# Reading the interface between a minibinder and a putative restriction endonuclease

A phenylalanine juts from a strand of the target, offering its aromatic ring to a helix and a loop of an 85-residue minibinder. The target is a putative restriction endonuclease domain-containing protein from Aurantimonadaceae. All structures and binding outcomes here are computed predictions, with no experimental measurement behind them.

Target sequence: MSLLEIQPFTLEEFFAWQAGQDERYELVNGFPAKMMTGASNRHDVITSNIQGELRNRLKGKPCRPFTGDGAVETFPGQIRRPDAGIDCGAFDPEGYLAAEPVVVFEVLSPSTRDFDRLRKVEEYKRVPTMRHVVVVEPKRPQVLVWSRAGEGVWEPDEIVGLDGTIRLAAVGLELPLAELYDRLTFEA

Starting binder sequence: MKREEYYEKIKKFAEASEKMTDEEADKALDEIIEEFDKLSDEDKLIVVEAALQYMRETKHNPNKSYQASQFLEYVFSWDYEYKNR

Folding the sequences together gives this model.
């Protein structure tokens, strides 16, 4: 069989196909890859808290939040669906992509591997509009924020403890860890 | 014929992992990644071809195992790095 006989999805084909599916998929090198299902309440409440903070703080501003159904094209034929993000592009209610994603949040899960975590972070760094990539640890109050410091230059900032604050200068937001982790308790 | 053998390994792993717990599938994933890592570059390129065949044949009805998707991503990530050296 020729490798050229069955073509990868275009983005348009993928989103049309995705609309008919019961599962949520990312697009990896032009082919659908199933996303993890059945997130714990721990993961879910952190994601919900992030969405709430973003909604409240972005109201009336040009940028808008998006959820895990939102899509980011990280390179041609590659679609990722972060747990949360901020899109500063023109709003198209009929579209499926974040037009200008500036911030993405990834809340880690029990089956997240170091390879997958590092690879996705590097992918997000390749998105031209991306300014912050936020990695959230669900089992302790700890967040790693990658911020673009120049072309191809990214600086990490590790924030530890409920007294800490995420600072997203590119969108003018400050997000206290206590708000992200609301309803969760941690051992000292 | 090596490609067909690798293709059958990928298909078998993907089908089996659909029926495993996440813990079992994660262990199976570790094992198949370790096997892949031990292959020569020549054999790894054949696995890439087998993986592409698998994804093309399952394009409209992809495997529902998260770990199968992770293996395929691992293989394609290696291919990208190898070809861009």
């Amino acid at each position: 069989m020729s490798l050229l006989e069955i073509q990868p999805f275009t983005l348009e084909e993928f989103f049309a196909w995705q609309a008919g599916q019961d599962e949520r998929y990312e697009l990896v090198n032009g082919f659908p890859a199933k996303m993890m299902t059945g997130a714990s309440n721990r993961h879910d409440v952190i994601t919900s808290n992030i969405q709430g903070e973003l909604r409240n703080r972005l109201k009336g501003k040009p940028c808008r939040p998006f959820t895990g159904d939102g899509a980011v094209e990280t390179f041609p034929g590659q679609i990722r669906r972060p747990d949360a993000g901020i899109d500063c592009g023109a709003f198209d209610p009929e579209g499926y992509l974040a037009a200008e994603p500036v911030v993405v949040f990834e809340v880690l899960s029990p089956s997240t591997r170091d390879f997958d975590r590092l690879r996705k972070v590097e992918e997000y760094k390749r998105v031209p509009t991306m300014r912050h990539v936020v990695v959230v640890e669900p089992k302790r109050p700890q967040v790693l924020v990658w911020s673009r410091a120049g072309e191809g230059v990214w600086e990490p900032d590790e924030i530890v403890g409920l007294d800490g604050t995420i600072r997203l200068a590119a969108v003018g937001l400050e997000l206290p860890l206590a708000e992200l982790y609301d309803r969760l308790t941690f051992e000292a | 014929m090596k490609r067909e053998e690798y293709y059958e390994k990928i298909k078998k792993f993907a089908e089996a992992s659909e029926k495993m717990t996440d813990e079992e599938a994660d262990k199976a994933l570790d094992e198949i990644i370790e096997e892949f890592d031990k292959l020569s570059d020549e054999d790894k390129l054949i696995v890439v071809e087998a993986a592409l065949q698998y994804m093309r044949e399952t394009k409209h009805n992809p495997n529902k195992s998260y770990q199968a998707s992770q293996f395929l991503e691992y293989v394609f990530s290696w291919d990208y790095e190898y070809k861009n050296r």

That phenylalanine is target F31, initially surrounded by binder M55 and R56 from helix 3 and K59 from the following loop. Binder helix 4 crosses a more charged surface that includes target E26, R80, D116 and R119. Each variant is made from and compared with the reference, the best design so far.

## 1. E73D

With E73D, the binder is predicted to bind far better than the start. In helix 4, the aspartate keeps the glutamate's salt bridge to target R80 and its contact with V28, but is no longer close to the like charge of D116. Binder L52, S69 and F76 gain contacts with target F31, K34 and V28, respectively. The shorter acid probably eases repulsion and lets the binder settle closer. This variant becomes the reference.

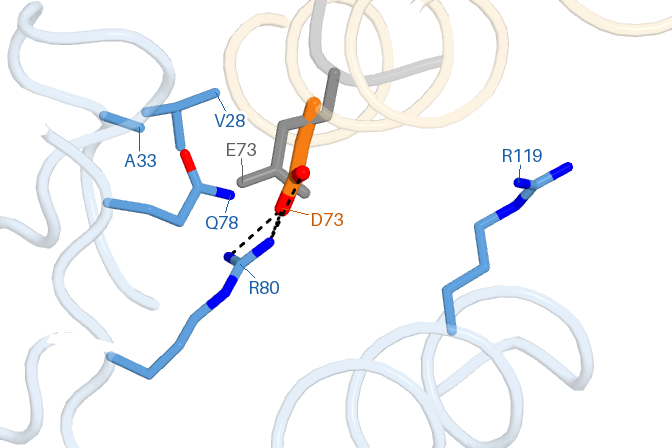
E73D near target V28, A33, Q78, R80 and R119, with the old side chain in gray, the new one in orange and target residues in blue. The close-ups each come from a single predicted structure, whose polar contacts are dashed; only those that persist from model to model count as bonds in the text.

## 2. M55V

M55V comes out far behind in the prediction. Valine still touches target F31 from helix 3, but binder R56 loses that ring, and K59 loses both target F9 and its hydrogen bond to the Q7 backbone. A short, branched side chain may hold its neighbors in place less well than methionine.

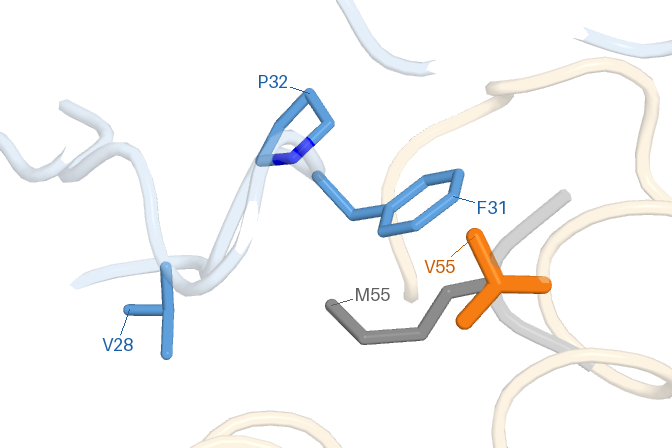
M55V beside target V28, F31 and P32.

## 3. D73W

The calculation strongly disfavors D73W. It cannot place the binder reliably, so the new contacts are unknown. Tryptophan lacks the charge that pairs with target R80, and is plausibly too bulky for the space beside V28.

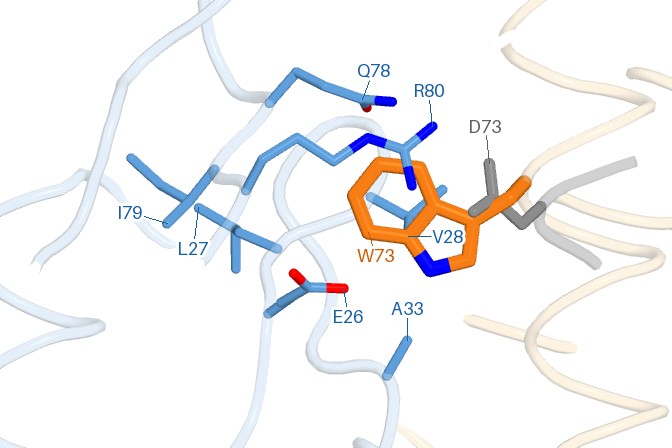
D73W among target E26, L27, V28, A33, Q78, I79 and R80.

## 4. K59M

The modelled interaction gets weaker with K59M. In the loop, methionine retains contact with target I6, F9 and F31 and adds P8, but gives up the hydrogen bond to the Q7 backbone. Farther away, binder Q70 loses its hydrogen bond to target D116. The contacts do not establish whether either loss is the cause.

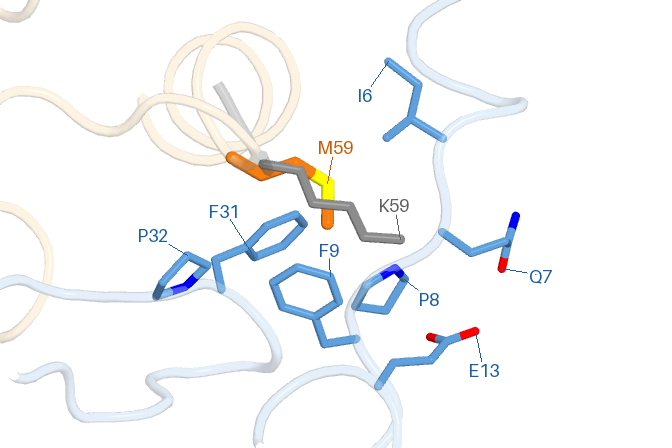
K59M with target I6, Q7, P8, F9, E13, F31 and P32.

## 5. K59E

K59E is predicted to bind far worse, and no dependable arrangement of the complex emerges. Lysine lays a long hydrocarbon stem against target I6, F9 and F31. Glutamate would bring a negative charge to this nonpolar patch on a shorter stem, which is probably costly.

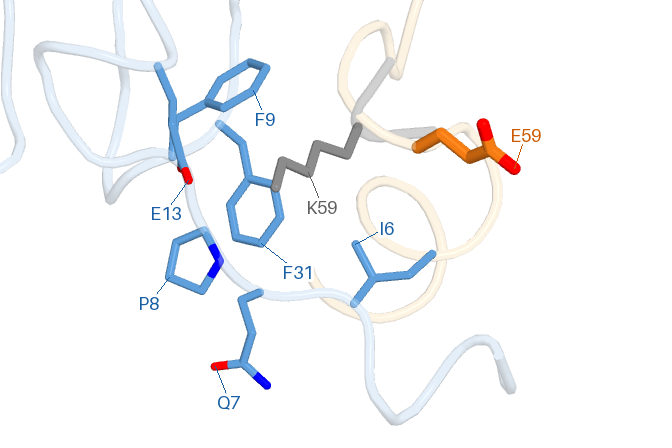
K59E near target I6, Q7, P8, F9, E13 and F31.

## 6. P62W

With P62W, the modelled interface deteriorates sharply. The loop proline rests against the rings of target W17 and Y25, whereas tryptophan lies against F31, P32 and A33. Binder N63 picks up target Y25, but binder R56 and K59 lose target F31, and binder H60 loses target F9. The large ring appears to displace its neighbors, and the loop may also miss proline's rigidity.

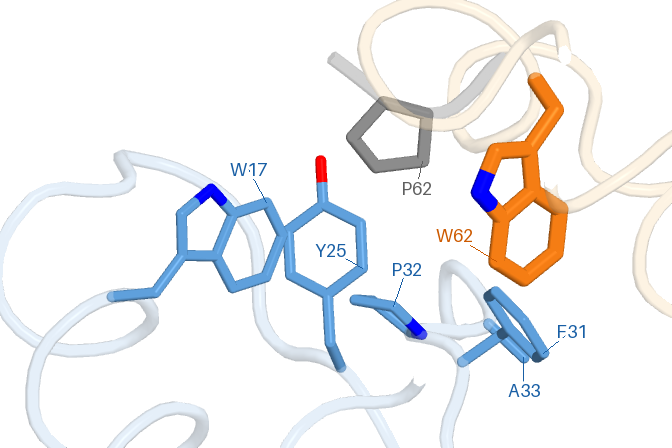
P62W beside target W17, Y25, F31, P32 and A33.

## 7. Y66F and S69Q

Together, Y66F and S69Q fall far behind in the prediction, leaving the binder's placement uncertain. In the reference helix 4, Y66 covers target M35 and M36, while S69 fits against A33 and K34 and hydrogen bonds to the K34 backbone. Glutamine may be too long for that close approach, although this pair alone cannot separate the mutations.

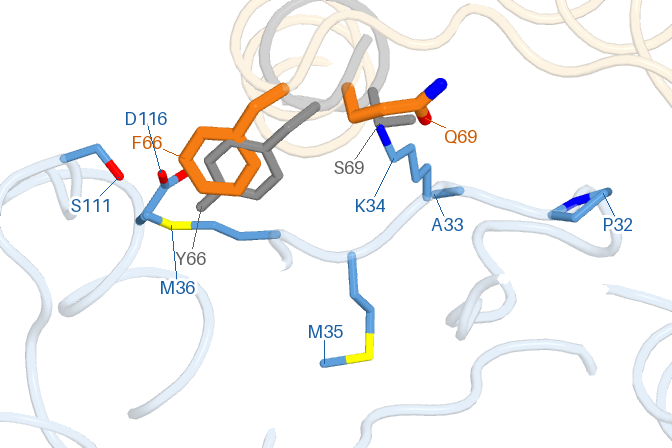
Y66F and S69Q with target P32, A33, K34, M35, M36, S111 and D116.

## 8. K59L

K59L leaves predicted binding about the same. Leucine touches target I6, F9 and F31, as lysine does, without the hydrogen bond to Q7. That bond therefore seems dispensable when the nonpolar fit is suitable, and its loss alone cannot explain the methionine result. The reference keeps K59.

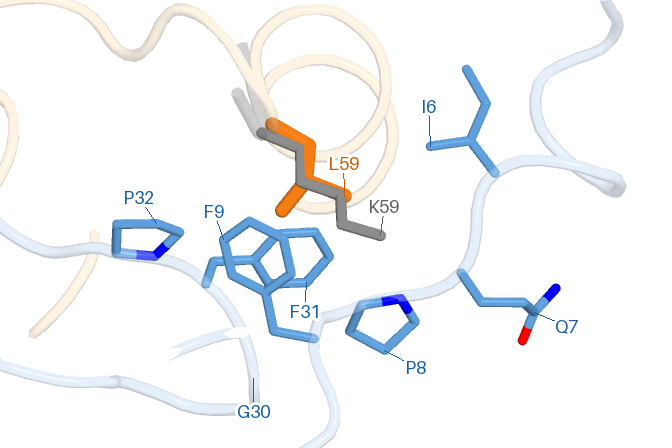
K59L among target I6, Q7, P8, F9, G30, F31 and P32.

## 9. Y74F

The calculation is essentially indifferent to Y74F. Either ring reaches from helix 4 to target F115 and R119, suggesting that the hydroxyl adds little. Y74 stays.

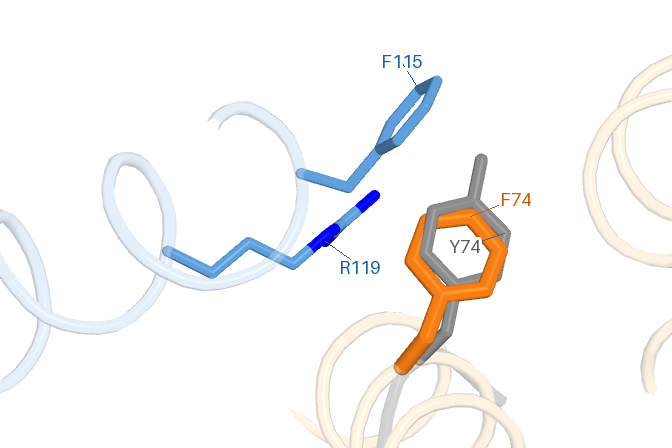
Y74F next to target F115 and R119.

## 10. S69E and D73Y

The combination of S69E and D73Y is heavily disfavored by the calculation, which yields no trustworthy bound structure. One mutation puts a larger, charged group where serine meets the backbone of target K34, and the other removes the acid paired with target R80. Either change to helix 4 could be responsible.

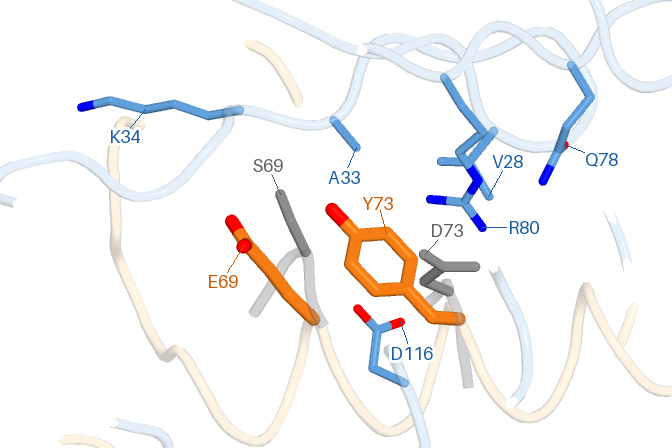
S69E and D73Y near target V28, A33, K34, Q78, R80 and D116.

## 11. R56N

The modelled interface improves with R56N. Arginine hydrogen bonds to the backbone of target I6, while asparagine bonds to the backbone on either side, at E5 and Q7, and nestles against I6 and F31. Its compact amide can both donate and accept hydrogen bonds, which probably suits this target loop. Although binder L52 loses contact with target F31, this variant becomes the reference, carrying E73D and R56N.

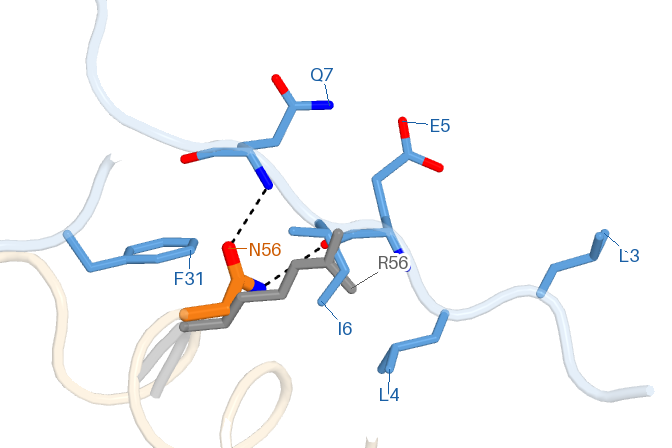
R56N alongside target L3, L4, E5, I6, Q7 and F31.

## 12. D26E and D73P

Pairing D26E with D73P makes the modelled interaction much weaker. In helix 2, the new glutamate keeps a salt bridge to target R113 but loses the backbone hydrogen bond and close packing there. Proline still touches target V28 but cannot pair with R80, and binder Y74 and F76 lose target R119 and V28, respectively. Lost charge and a distorted helix 4 are plausible causes, though D26E may contribute.

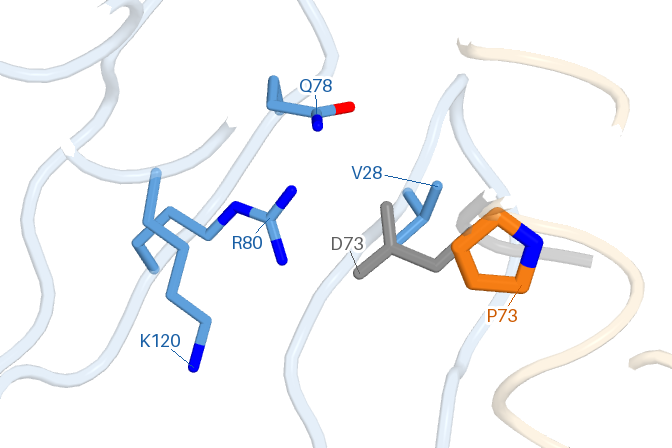
D73P with target V28, Q78, R80 and K120.

## 13. N63P

N63P comes out about level in the prediction. Either loop residue only grazes target K34. Binder K64 gains a backbone hydrogen bond to that same lysine, with no evident benefit, and the mutation is not carried forward.

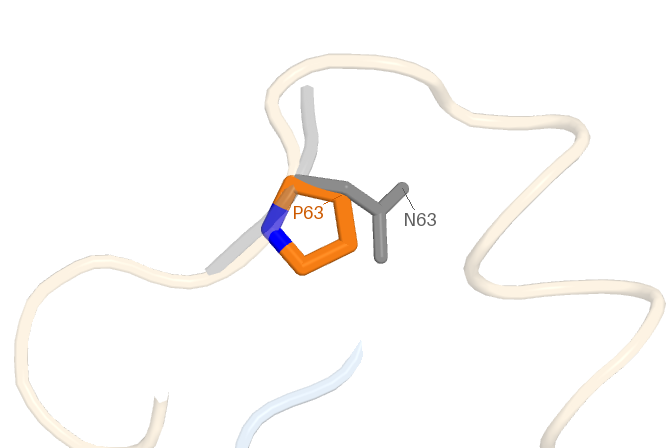
N63P, with no target residue near enough to be drawn.

## 14. N56Y

With N56Y, the binder is predicted to bind much worse. Tyrosine touches target M1 and I6, but forfeits F31 and the hydrogen bonds to the E5 and Q7 backbone. Binder D26 also loses its salt bridge to target R113. Added bulk on helix 3 seems a poor substitute for a well-placed amide.

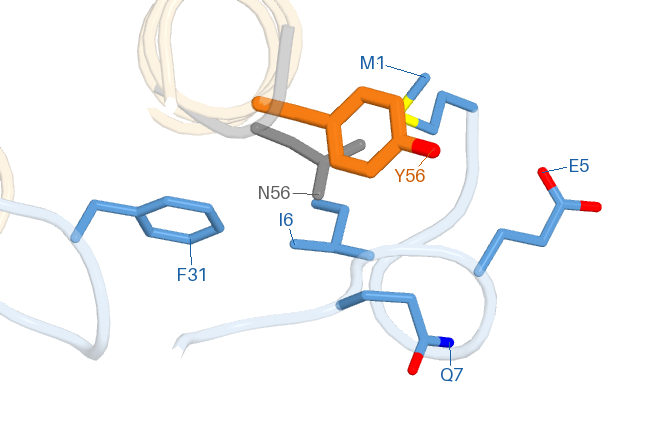
N56Y near target M1, E5, I6, Q7 and F31.

## 15. S77G

The modelled interaction holds roughly steady with S77G. Removing this helix 4 side chain nearly eliminates its contact with target R119, while binder Q53 gains one with target M1. The serine contact may be minor, or the changes may offset each other. S77 remains.

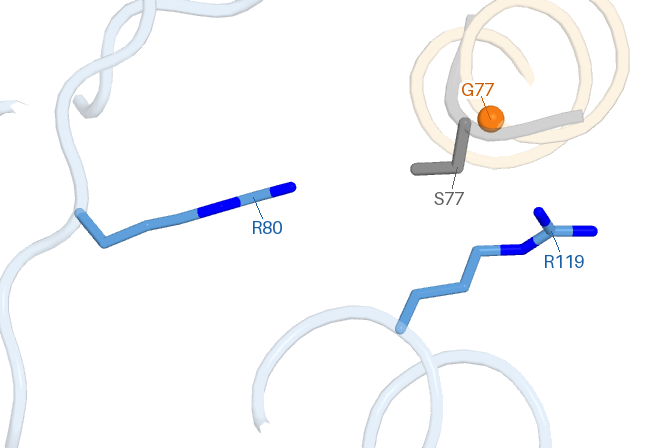
S77G beside target R80 and R119.

## 16. F76M and E81D

F76M and E81D together come out ahead in the prediction. Both helix 4 positions keep their partners: methionine lies against target V28 and N29, and aspartate forms the salt bridge to R126. Binder Y74 loses contact with target R119. These contacts do not explain the gain, and neither mutation can be credited alone. Both enter the reference.

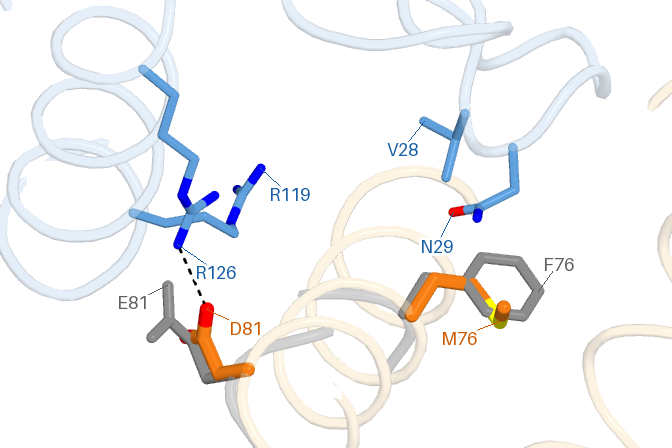
F76M and E81D with target V28, N29, R119 and R126.

## 17. R3Y

Predicted binding hardly changes with R3Y. The helix 1 arginine has no consistent partner, whereas tyrosine reaches target M1 and L3. Chain ends are often mobile, which may be why this extra contact brings so little. The reference keeps R3.

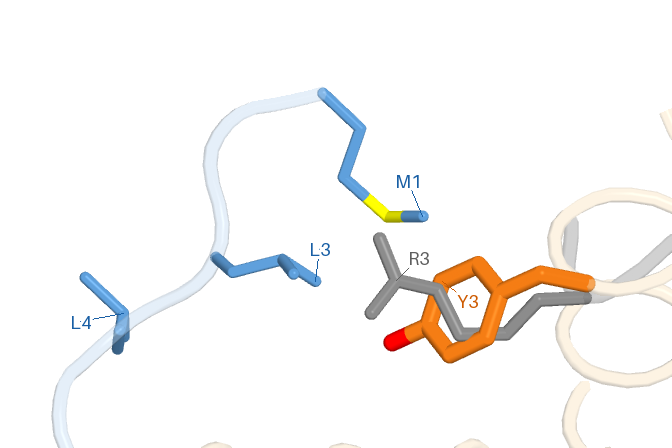
R3Y near target M1, L3 and L4.

## 18. Y66F

On its own, Y66F is neither favored nor disfavored by the calculation, and it is not retained. Phenylalanine covers target M35 and M36 as tyrosine does, so the hydroxyl appears unnecessary. This points to S69Q as the likely problem in variant 7, although the reference has changed since then.

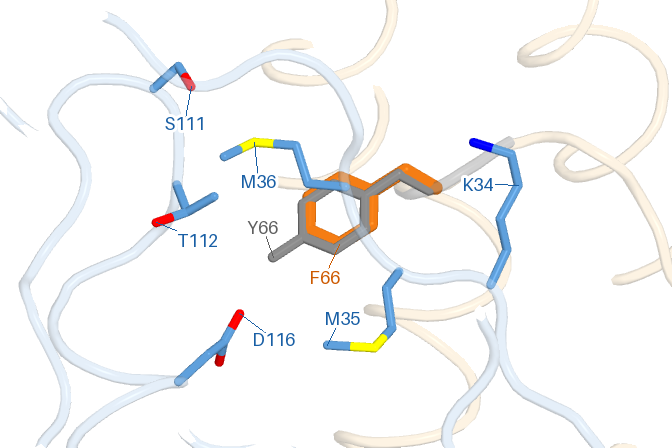
Y66F beside target K34, M35, M36, S111, T112 and D116.

## The final design and what the target wants

The best design overall is variant 16, which carries E73D, R56N, F76M and E81D. It is predicted to bind far better than the start, and its interface is modelled with confidence.

Final binder sequence: MKREEYYEKIKKFAEASEKMTDEEADKALDEIIEEFDKLSDEDKLIVVEAALQYMNETKHNPNKSYQASQFLDYVMSWDYDYKNR

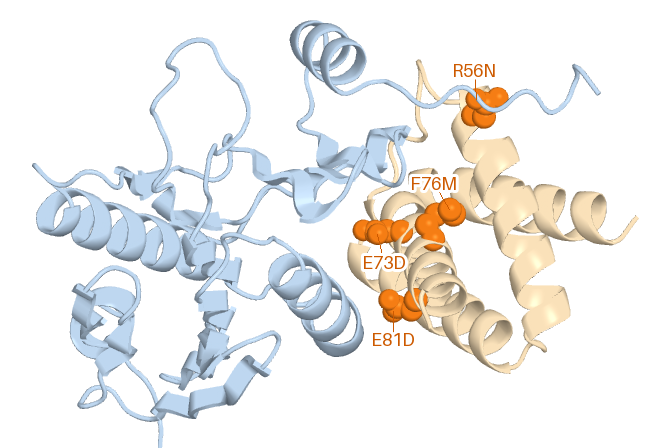
The whole final complex, with the target in pale blue, the binder in pale orange and side chains that differ from the start as orange spheres.

On the target's charged surface, the predictions favor a short acid at binder position 73. In the final design, this aspartate pairs with target R80 and R119, despite the like charges of E26 and E123 nearby. Farther along helix 4, methionine at 76 against target V28 and N29 and aspartate at 81 opposite target R126 are favored as a pair.

Around target F31, the predictions favor methionine at binder position 55 and asparagine at 56, whose amide meets the backbone of target E5 and Q7. Binder position 59 accepts lysine or leucine against target F9 and F31, but does less well with methionine. Proline at 62 suits target W17 and Y25, and a small serine at 69 probably suits the backbone of target K34. Tyrosine and phenylalanine serve about equally at binder positions 66 and 74, while the mutations tried at 3, 63 and 77 make little difference.

The calculations argue against large aromatic residues at binder positions 56, 62 and 73, valine at 55 and glutamate at 59. With less certainty, since the mutations come in pairs, they also disfavor longer side chains at 69 and proline at 73. Overall, they favor side chains sized to meet the target's backbone and arginines while preserving the packing around its F31.